# Designing a minibinder for ribosomal protein uL29

The target is large ribosomal subunit protein uL29 from the Terrabacteria group.

Target sequence: MEALLQLDHDGLAEELESAHRELFNLRFQASTSQLTDISELKKARRQIARIKTLIRTRELEEEGNVGISIEE

Starting binder: DDDDDDDDDEAIDDEIDLAIISLASNAPAGELVKVHNKLIKILKRVEGRDVSSVEDRIDVKYKIGELEFLIAIVEQKIEELLAQ

Computed backbone of the complex, before any changes:
Amino acid sequence: MEALLQLDHDGLAEELESAHRELFNLRFQASTSQLTDISELKKARRQIARIKTLIRTRELEEEGNVGISIEE
Amino acid sequence: DDDDDDDDDEAIDDEIDLAIISLASNAPAGELVKVHNKLIKILKRVEGRDVSSVEDRIDVKYKIGELEFLIAIVEQKIEELLAQ
């Protein structure tokens, strides 16, 4: 999880795609009765939400840097 | 209420996961028909979403694929139950 904080926008987009692939696989397994731990679905959804938040935060930081020259 | 997009995502994910639970719990065909109708409506909503951001493009891409495979599985399960 700390590795996500080190990623730039392109790296976060790759992680988001990877997280979506994981959710897809879990949903496929669950729909075919191969998944025994349904909580994995919620965990995967939470990871996607976290990555989306980081992307949106990075976009806001970039807007601020372009317009205001804020160090962070 | 422009912020409703995030709530709509949660509702869509909830409905997808409820459909999966219905399949896994051997729900009767009548319930699966209702699930099928919900998935069709959700697919149309996802297909019409604005995809101007990277995260939305990725989200829509995967949700469409997930919805399409779930619809196919639900249809197959309904056929199996009616063939019994």

All structures and outcomes here are computed rather than measured, with the effect of each sequence change inferred from a predicted complex.

## The binder's first helix and the target's arginines

Problem 1. True or false: the binder variant Asp13→Tyr/Asp14→Phe/Asp17→Ile is predicted to bind less tightly than the starting design.

Solution. True, and by a wide margin. These aspartates on the binder's first helix form salt bridges with target Arg27 and Arg45. Their bulky, uncharged replacements cannot, which may be why the variant finds no reliable placement on the target. The starting design remains the running best.

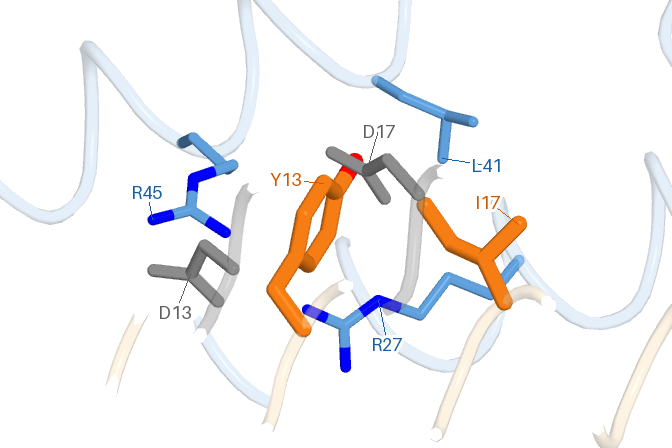
Asp13→Tyr/Asp17→Ile near target Arg27 and Arg45, with old side chains gray, new ones orange and target residues blue. Each close-up shows one of several predicted models, with close polar atoms joined by dashes; the text follows the consensus of the predictions, so the two can differ.

Problem 2. Would you keep or drop Glu10→Gln/Asp14→Gln/Phe69→Tyr?

Solution. Drop it; predicted binding suffers badly. The glutamines remove charges that pair with target Arg45, while tyrosine adds a hydroxyl to a ring resting against target Phe24, Arg27 and Phe28. Either could be costly, but the modelled complex is too uncertain to say.

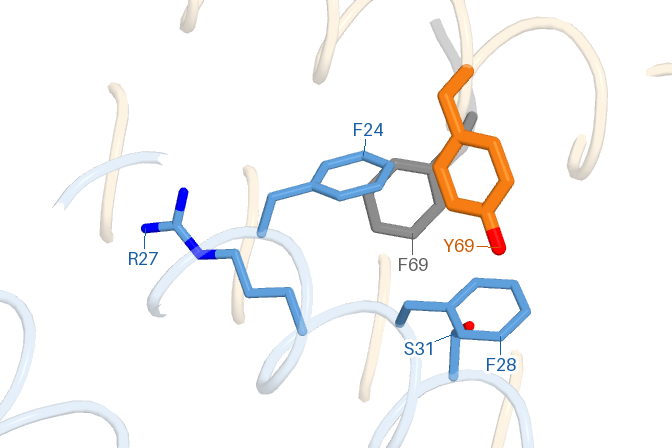
Phe69→Tyr beside target Phe24, Arg27 and Phe28.

Problem 3. Could Asp17→Ala/Ile20→Leu/Gly65→Asn weaken the interaction?

Solution. Yes, it is predicted to weaken it greatly, and is dropped. Alanine gives up salt bridges to target Arg27 and Arg45, leucine reshapes a side chain lying against target Arg27, Ala30 and Ser31, and asparagine adds polar bulk near target Phe24. No dependable structure emerges to separate these effects.

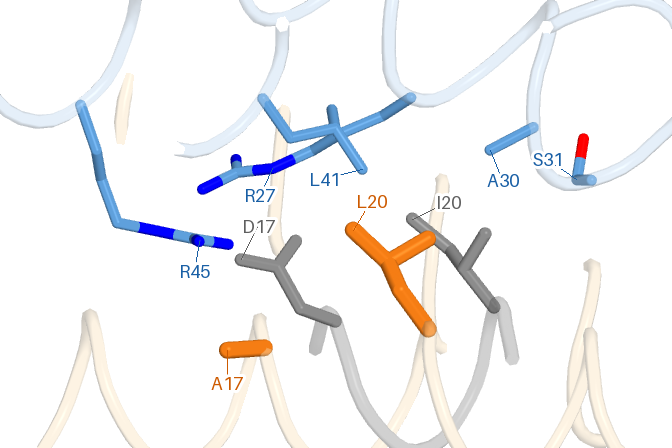
Asp17→Ala/Ile20→Leu with target Arg27, Ala30, Ser31 and Arg45.

## The binder's third helix and its neighbors

Problem 4. Claim: Asp13→Leu/Lys34→Glu/Glu55→Val and the running best bind about equally. True or false?

Solution. False; the variant is predicted to bind far worse and is discarded. Valine replaces an acid uncomfortably near target Glu59 and settles against target Lys52 and Ile55. However, binder Leu13 cannot bridge to target Arg27, binder Ile58 and Asp59 slip off target His20, and binder Lys63 approaches the like-charged target Lys52. These costs may outweigh any gain. Binder position 34 stays outside the interface.

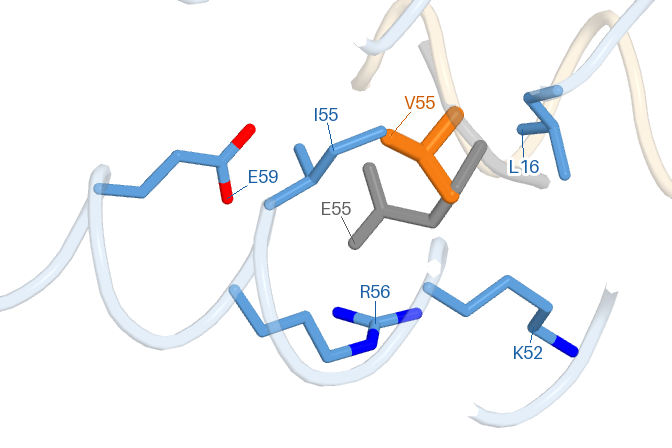
Glu55→Val among target Lys52, Ile55 and Glu59.

Problem 5. What does Val54→Trp/Asp59→Glu/Tyr62→Lys do to the interaction?

Solution. It loosens the predicted interaction sharply, so the running best stands. Binder Tyr62 spreads across target Glu17, His20, Arg21 and Phe24 and hydrogen-bonds to that glutamate; lysine keeps only the histidine contact. Binder Glu59 gains a salt bridge to target Lys52, but the tryptophan finds no lasting partner. Losing the broad aromatic surface is a plausible cause.

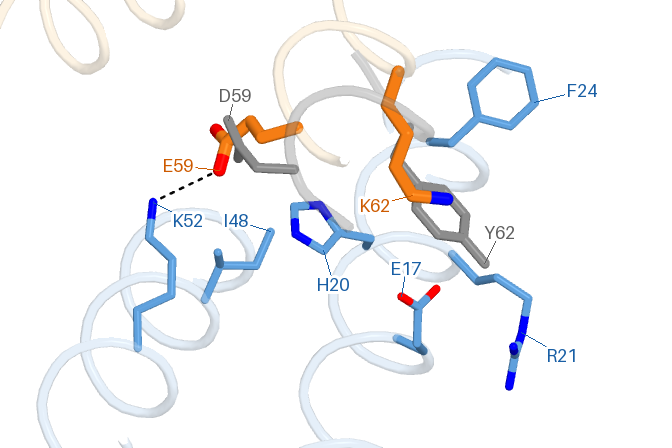
Asp59→Glu/Tyr62→Lys with target Glu17, His20, Phe24 and Lys52.

Problem 6. Is Lys61→Leu/Tyr62→Gln/Glu66→Arg tolerated without loss of affinity?

Solution. No, much of the predicted affinity is lost, and the edits are dropped. The tyrosine ring disappears, as does the charge pairing binder Lys61 with target Glu17. Binder Glu66, a partner of target Arg27, turns positive and could repel it. This reasoning rests on the old contacts, since the variant cannot be placed reliably.

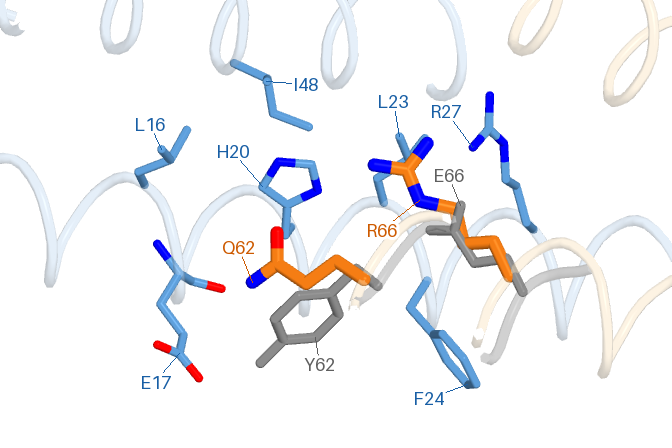
Tyr62→Gln/Glu66→Arg laid onto the earlier design's pose, near target Glu17, His20, Phe24 and Arg27.

Problem 7. True or false: Leu23→Ile/Glu55→Val/Phe69→Met binds less tightly than the running best.

Solution. False; it is predicted to bind more tightly and becomes the running best. Binder Val55 trades a likely repulsion from target Glu59 for packing against target Leu16, Lys52 and Ile55, whose hydrocarbon portions suit valine. Binder Ile23 rests on target Ser31, which leucine only grazes, and methionine keeps phenylalanine's partners.

Elsewhere, binder Ala24 gains a backbone hydrogen bond to target Ser33, and binder Ile73 meets target Phe28. No edit earns the credit alone, and step 4 shows that the same valine does not guarantee a gain.

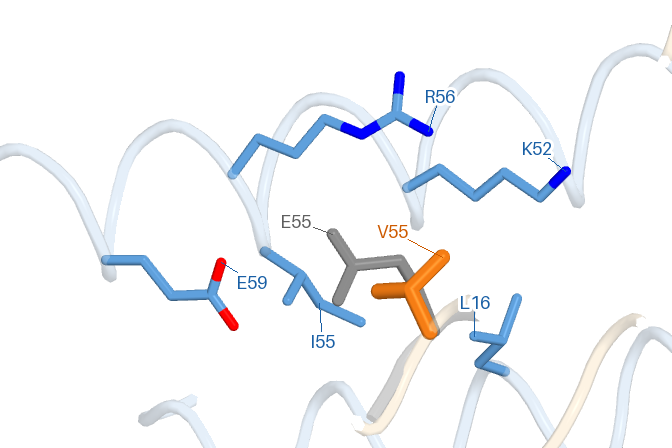
Glu55→Val with target Leu16, Lys52, Ile55 and Glu59.

Problem 8. Would you keep or drop Asp17→Met/Ile20→Tyr/Asp59→Tyr?

Solution. Drop it; modelled binding falls steeply. Binder Met17 touches target Leu41 but forfeits the salt bridges to target Arg27 and Arg45. Binder Tyr59 loses aspartate's hydrogen bond to target His20 and salt bridge to target Lys52. Binder Tyr20 reaches target Phe28, yet the neighboring contacts of binder Ile23 and Ala24 disappear. The new packing seems a poor exchange for these links.

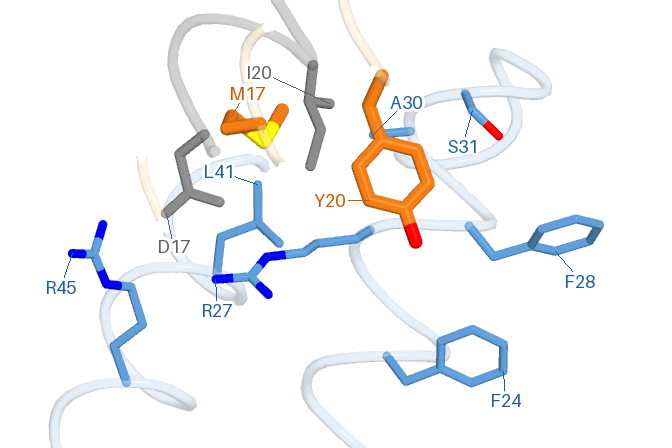
Asp17→Met/Ile20→Tyr near target Arg27, Phe28, Leu41 and Arg45.

Problem 9. Could Asp1→Ser/Asp6→Glu/Gly65→Ala weaken the interaction?

Solution. Unlikely; it is predicted to strengthen it, and this variant becomes the running best. Alanine puts a methyl group against target Phe24, which glycine scarcely reaches, and generally favors a helix more than glycine does. That is an appealing explanation, though the edit is not tested alone. Binder Ser1 and Glu6 make no steady target contact, so the gain comes despite losing binder Asp6's salt bridge to target Arg56.

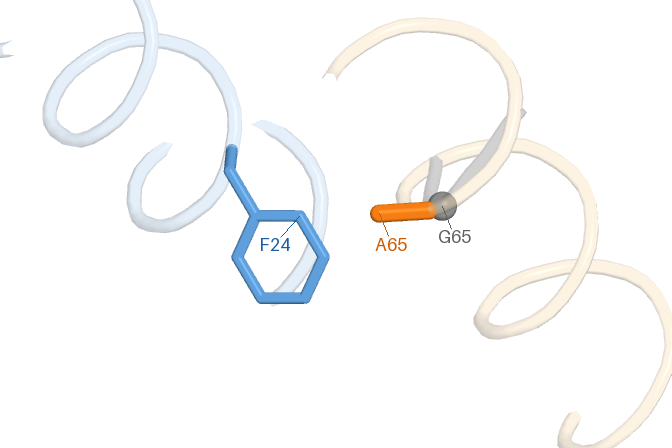
Gly65→Ala beside target Phe24.

## Around the target's Arg27

Problem 10. Claim: Asp13→Glu/Ala24→Gly/Gly48→Arg and the running best bind about equally. True or false?

Solution. True, the predictions are about equal, so the running best stays. Binder Glu13 preserves the negative charge and the salt bridge to target Arg27. Binder Gly24 keeps the backbone hydrogen bond to target Ser33, which apparently needs no methyl group, and binder position 48 has no steady partner either way.

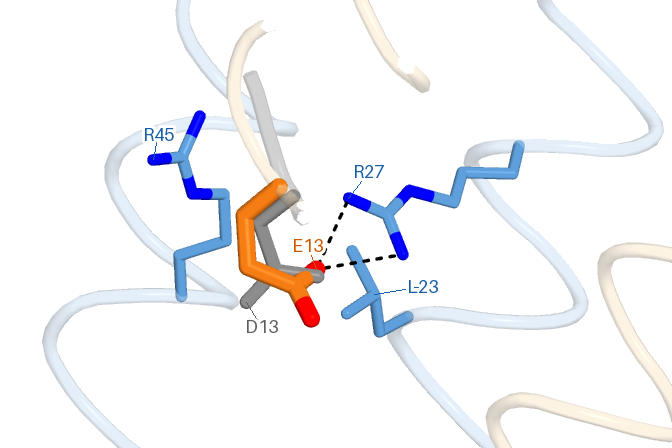
Asp13→Glu with target Leu23, Arg27 and Arg45.

Problem 11. What does Asp3→Glu/Asp13→Glu/Glu66→Asn do to the interaction?

Solution. Nothing notable; the predicted interaction holds, and the edits are not adopted. Binder Asn66 gives up a salt bridge to target Arg27 and most of the packing there and on target Phe24. Binder Glu13 adds a backbone hydrogen bond to the same arginine, while binder Glu3 stays clear of the target. Either the lost contacts matter little or the new bond compensates.

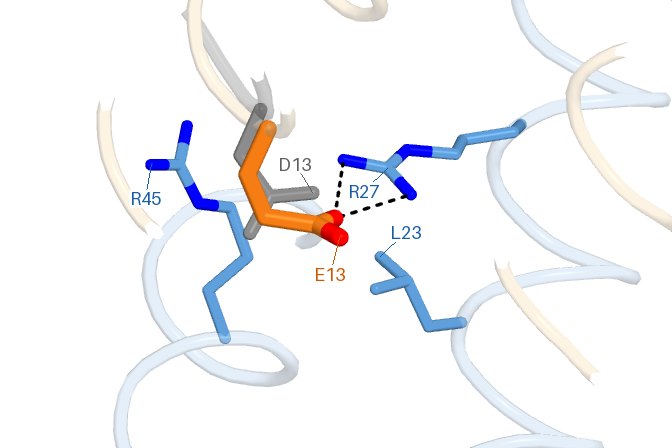
Asp13→Glu near target Arg27 and Arg45.

Problem 12. Is Asp13→Glu/Glu66→Asn/Gln76→Ala tolerated without loss of affinity?

Solution. Yes, predicted affinity is essentially unchanged, and the running best remains. As in the previous step, binder Glu13 holds target Arg27 while binder Asn66 only brushes it. Neither glutamine nor alanine at binder position 76 engages the target, which fits the similar result.

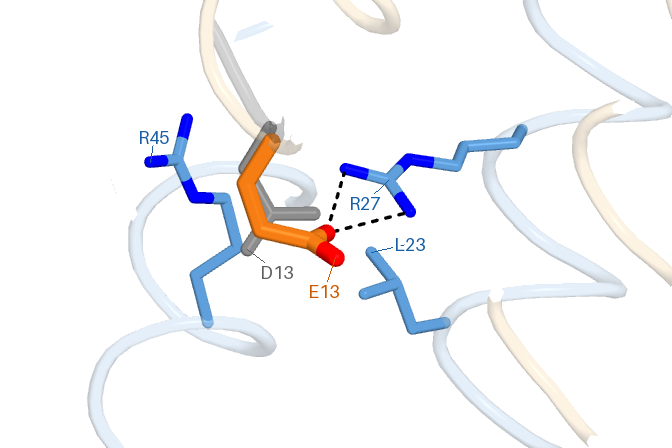
Target Leu23, Arg27 and Arg45 around the binder's Asp13→Glu edit.

## Across both helices, from target Glu17 to Arg45

Problem 13. True or false: Asp17→Gln/Ile58→Tyr/Ile73→Thr binds less tightly than the running best.

Solution. True, predicted binding is much weaker, and the variant is dropped. Binder Gln17 holds neither target arginine. Binder Glu10 and Asp14 also lose their bridges to target Arg45, although binder Asp13 gains one. Threonine loses touch with target Phe28, while tyrosine gains a hydrogen bond to target Glu17 but leaves target His20. Binder Asp17 may help organize the surrounding charge network.

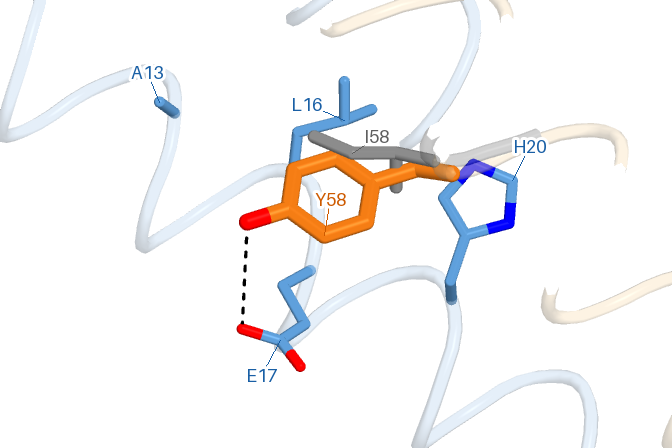
Ile58→Tyr beside target Leu16, Glu17 and His20.

Problem 14. Would you keep or drop Asp9→Leu/Asp13→Glu/Met69→Leu?

Solution. Either way; predicted binding hardly shifts, so the running best is retained. Binder Leu9 loses a salt bridge to target Lys52. Binder Leu69 no longer reaches target Arg27 but still covers target Phe24 and Phe28, and binder Glu13 keeps hold of the arginine. Covering the aromatic pair may be position 69's main job.

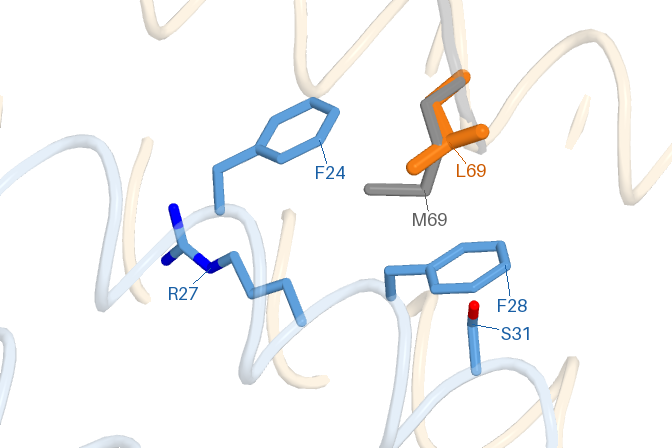
Met69→Leu with target Phe24, Arg27 and Phe28.

Problem 15. Could Lys61→Ser/Glu66→Trp/Lys77→Arg weaken the interaction?

Solution. Yes, a large loss is predicted, and the edits are discarded. Target Glu17 loses both its salt bridge with binder Lys61 and its hydrogen bond with binder Tyr62. Tryptophan lies against target Phe24 and Arg27 but offers no charge, and binder Arg77 makes no lasting contact. Because steps 11 and 12 tolerate an uncharged position 66, the lost links to target Glu17 or tryptophan's bulk seem likelier causes.

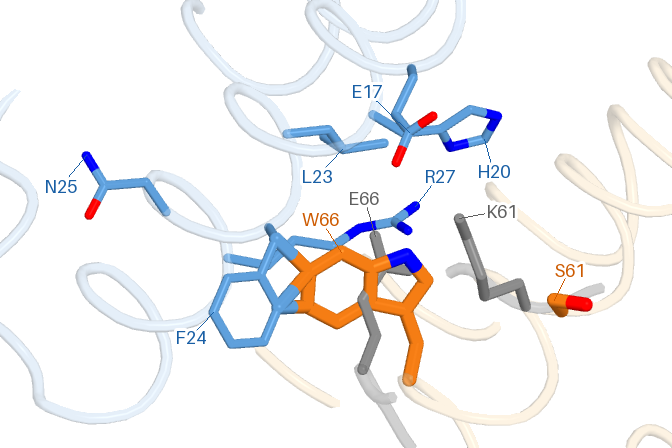
Lys61→Ser/Glu66→Trp near target Glu17, Phe24 and Arg27.

Problem 16. Claim: Glu10→Gln/Asp13→Trp/Asp17→Glu and the running best bind about equally. True or false?

Solution. False; the variant is expected to bind far worse and is set aside. Tryptophan leans on target Leu23 and Arg45 but cannot bridge to target Arg27. Binder Gln10 and Glu17 merely skim target Arg45. Position 17 thus loses its salt bridges despite staying acidic, perhaps because glutamate is too long or the nearby tryptophan disturbs the fit.

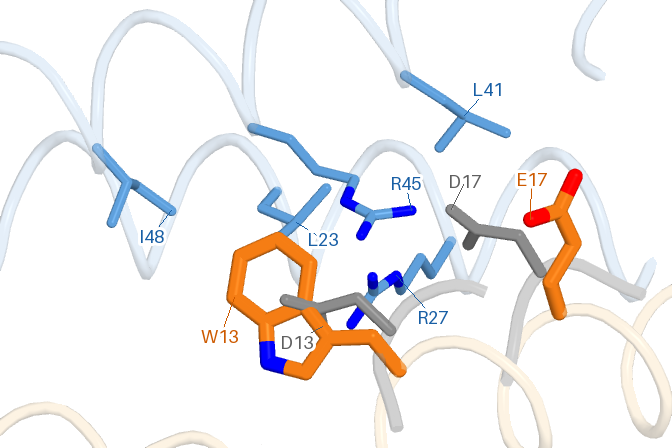
Asp13→Trp/Asp17→Glu among target Leu23, Arg27 and Arg45.

Problem 17. What does Asp7→Ala/Glu10→Asn/Glu66→Ser do to the interaction?

Solution. Very little; predicted binding holds, and the running best is unchanged. Binder Asn10 loses the salt bridge to target Arg45, binder Ser66 only grazes target Phe24 and Arg27, and binder position 7 has no steady contact to lose. The binder's remaining aspartates probably give both arginines enough partners.

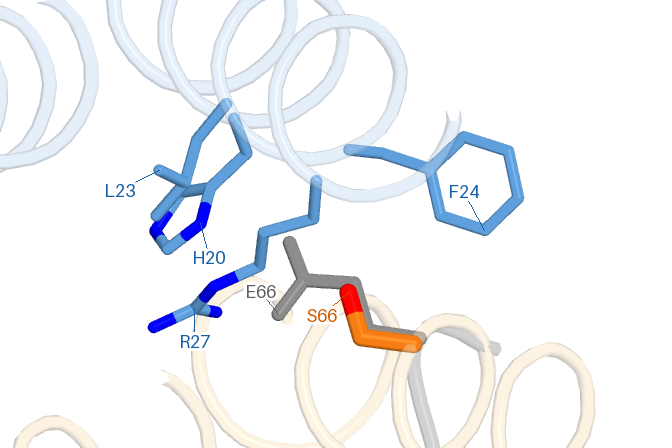
Glu66→Ser beside target Phe24 and Arg27.

## What the target wants from a binder

The best design overall combines Leu23→Ile/Glu55→Val/Phe69→Met from step 7 with Asp1→Ser/Asp6→Glu/Gly65→Ala from step 9. It is predicted to bind far better than the start, with a confidently modelled interface.

Final binder: SDDDDEDDDEAIDDEIDLAIISIASNAPAGELVKVHNKLIKILKRVEGRDVSSVVDRIDVKYKIAELEMLIAIVEQKIEELLAQ

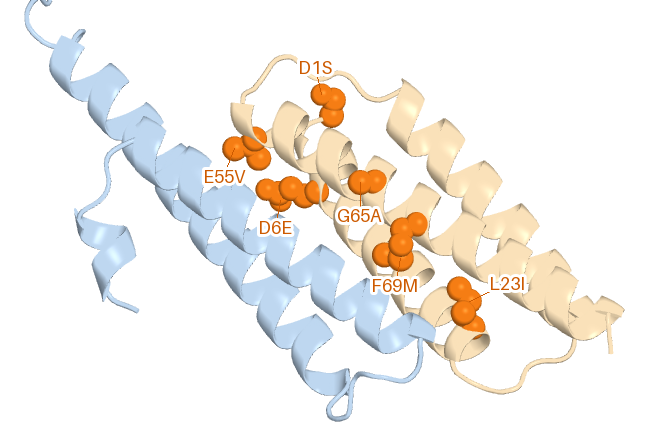
The final complex, with the target pale blue, the binder pale orange and side chains that differ from the start as orange spheres.

The predictions favor an acidic first helix facing target Arg27 and Arg45. Since edits always come in groups, each preference is an inference, but every variant that replaces binder Asp17 fares far worse. Binder position 13 accepts aspartate or glutamate, and binder Asp14 looks worth keeping. The acids at binder positions 6, 9, 10 and 66 appear more dispensable.

They also favor modest nonpolar side chains on the binder: Val55 against target Leu16 and Ile55, Ala65 against target Phe24, methionine or leucine at 69 across target Phe24 and Phe28, and isoleucines at 20, 23, 58 and 73. Around target Glu17 and His20, they prefer the charges and hydrogen bonds of binder Asp59, Lys61 and Tyr62, along with that tyrosine's broad ring.

The edits to avoid, by these predictions, are those that swap the binder's central acids for hydrophobic residues, strip target Glu17 of its partners, or put arginine or tryptophan at binder position 66, where small polar side chains are tolerated.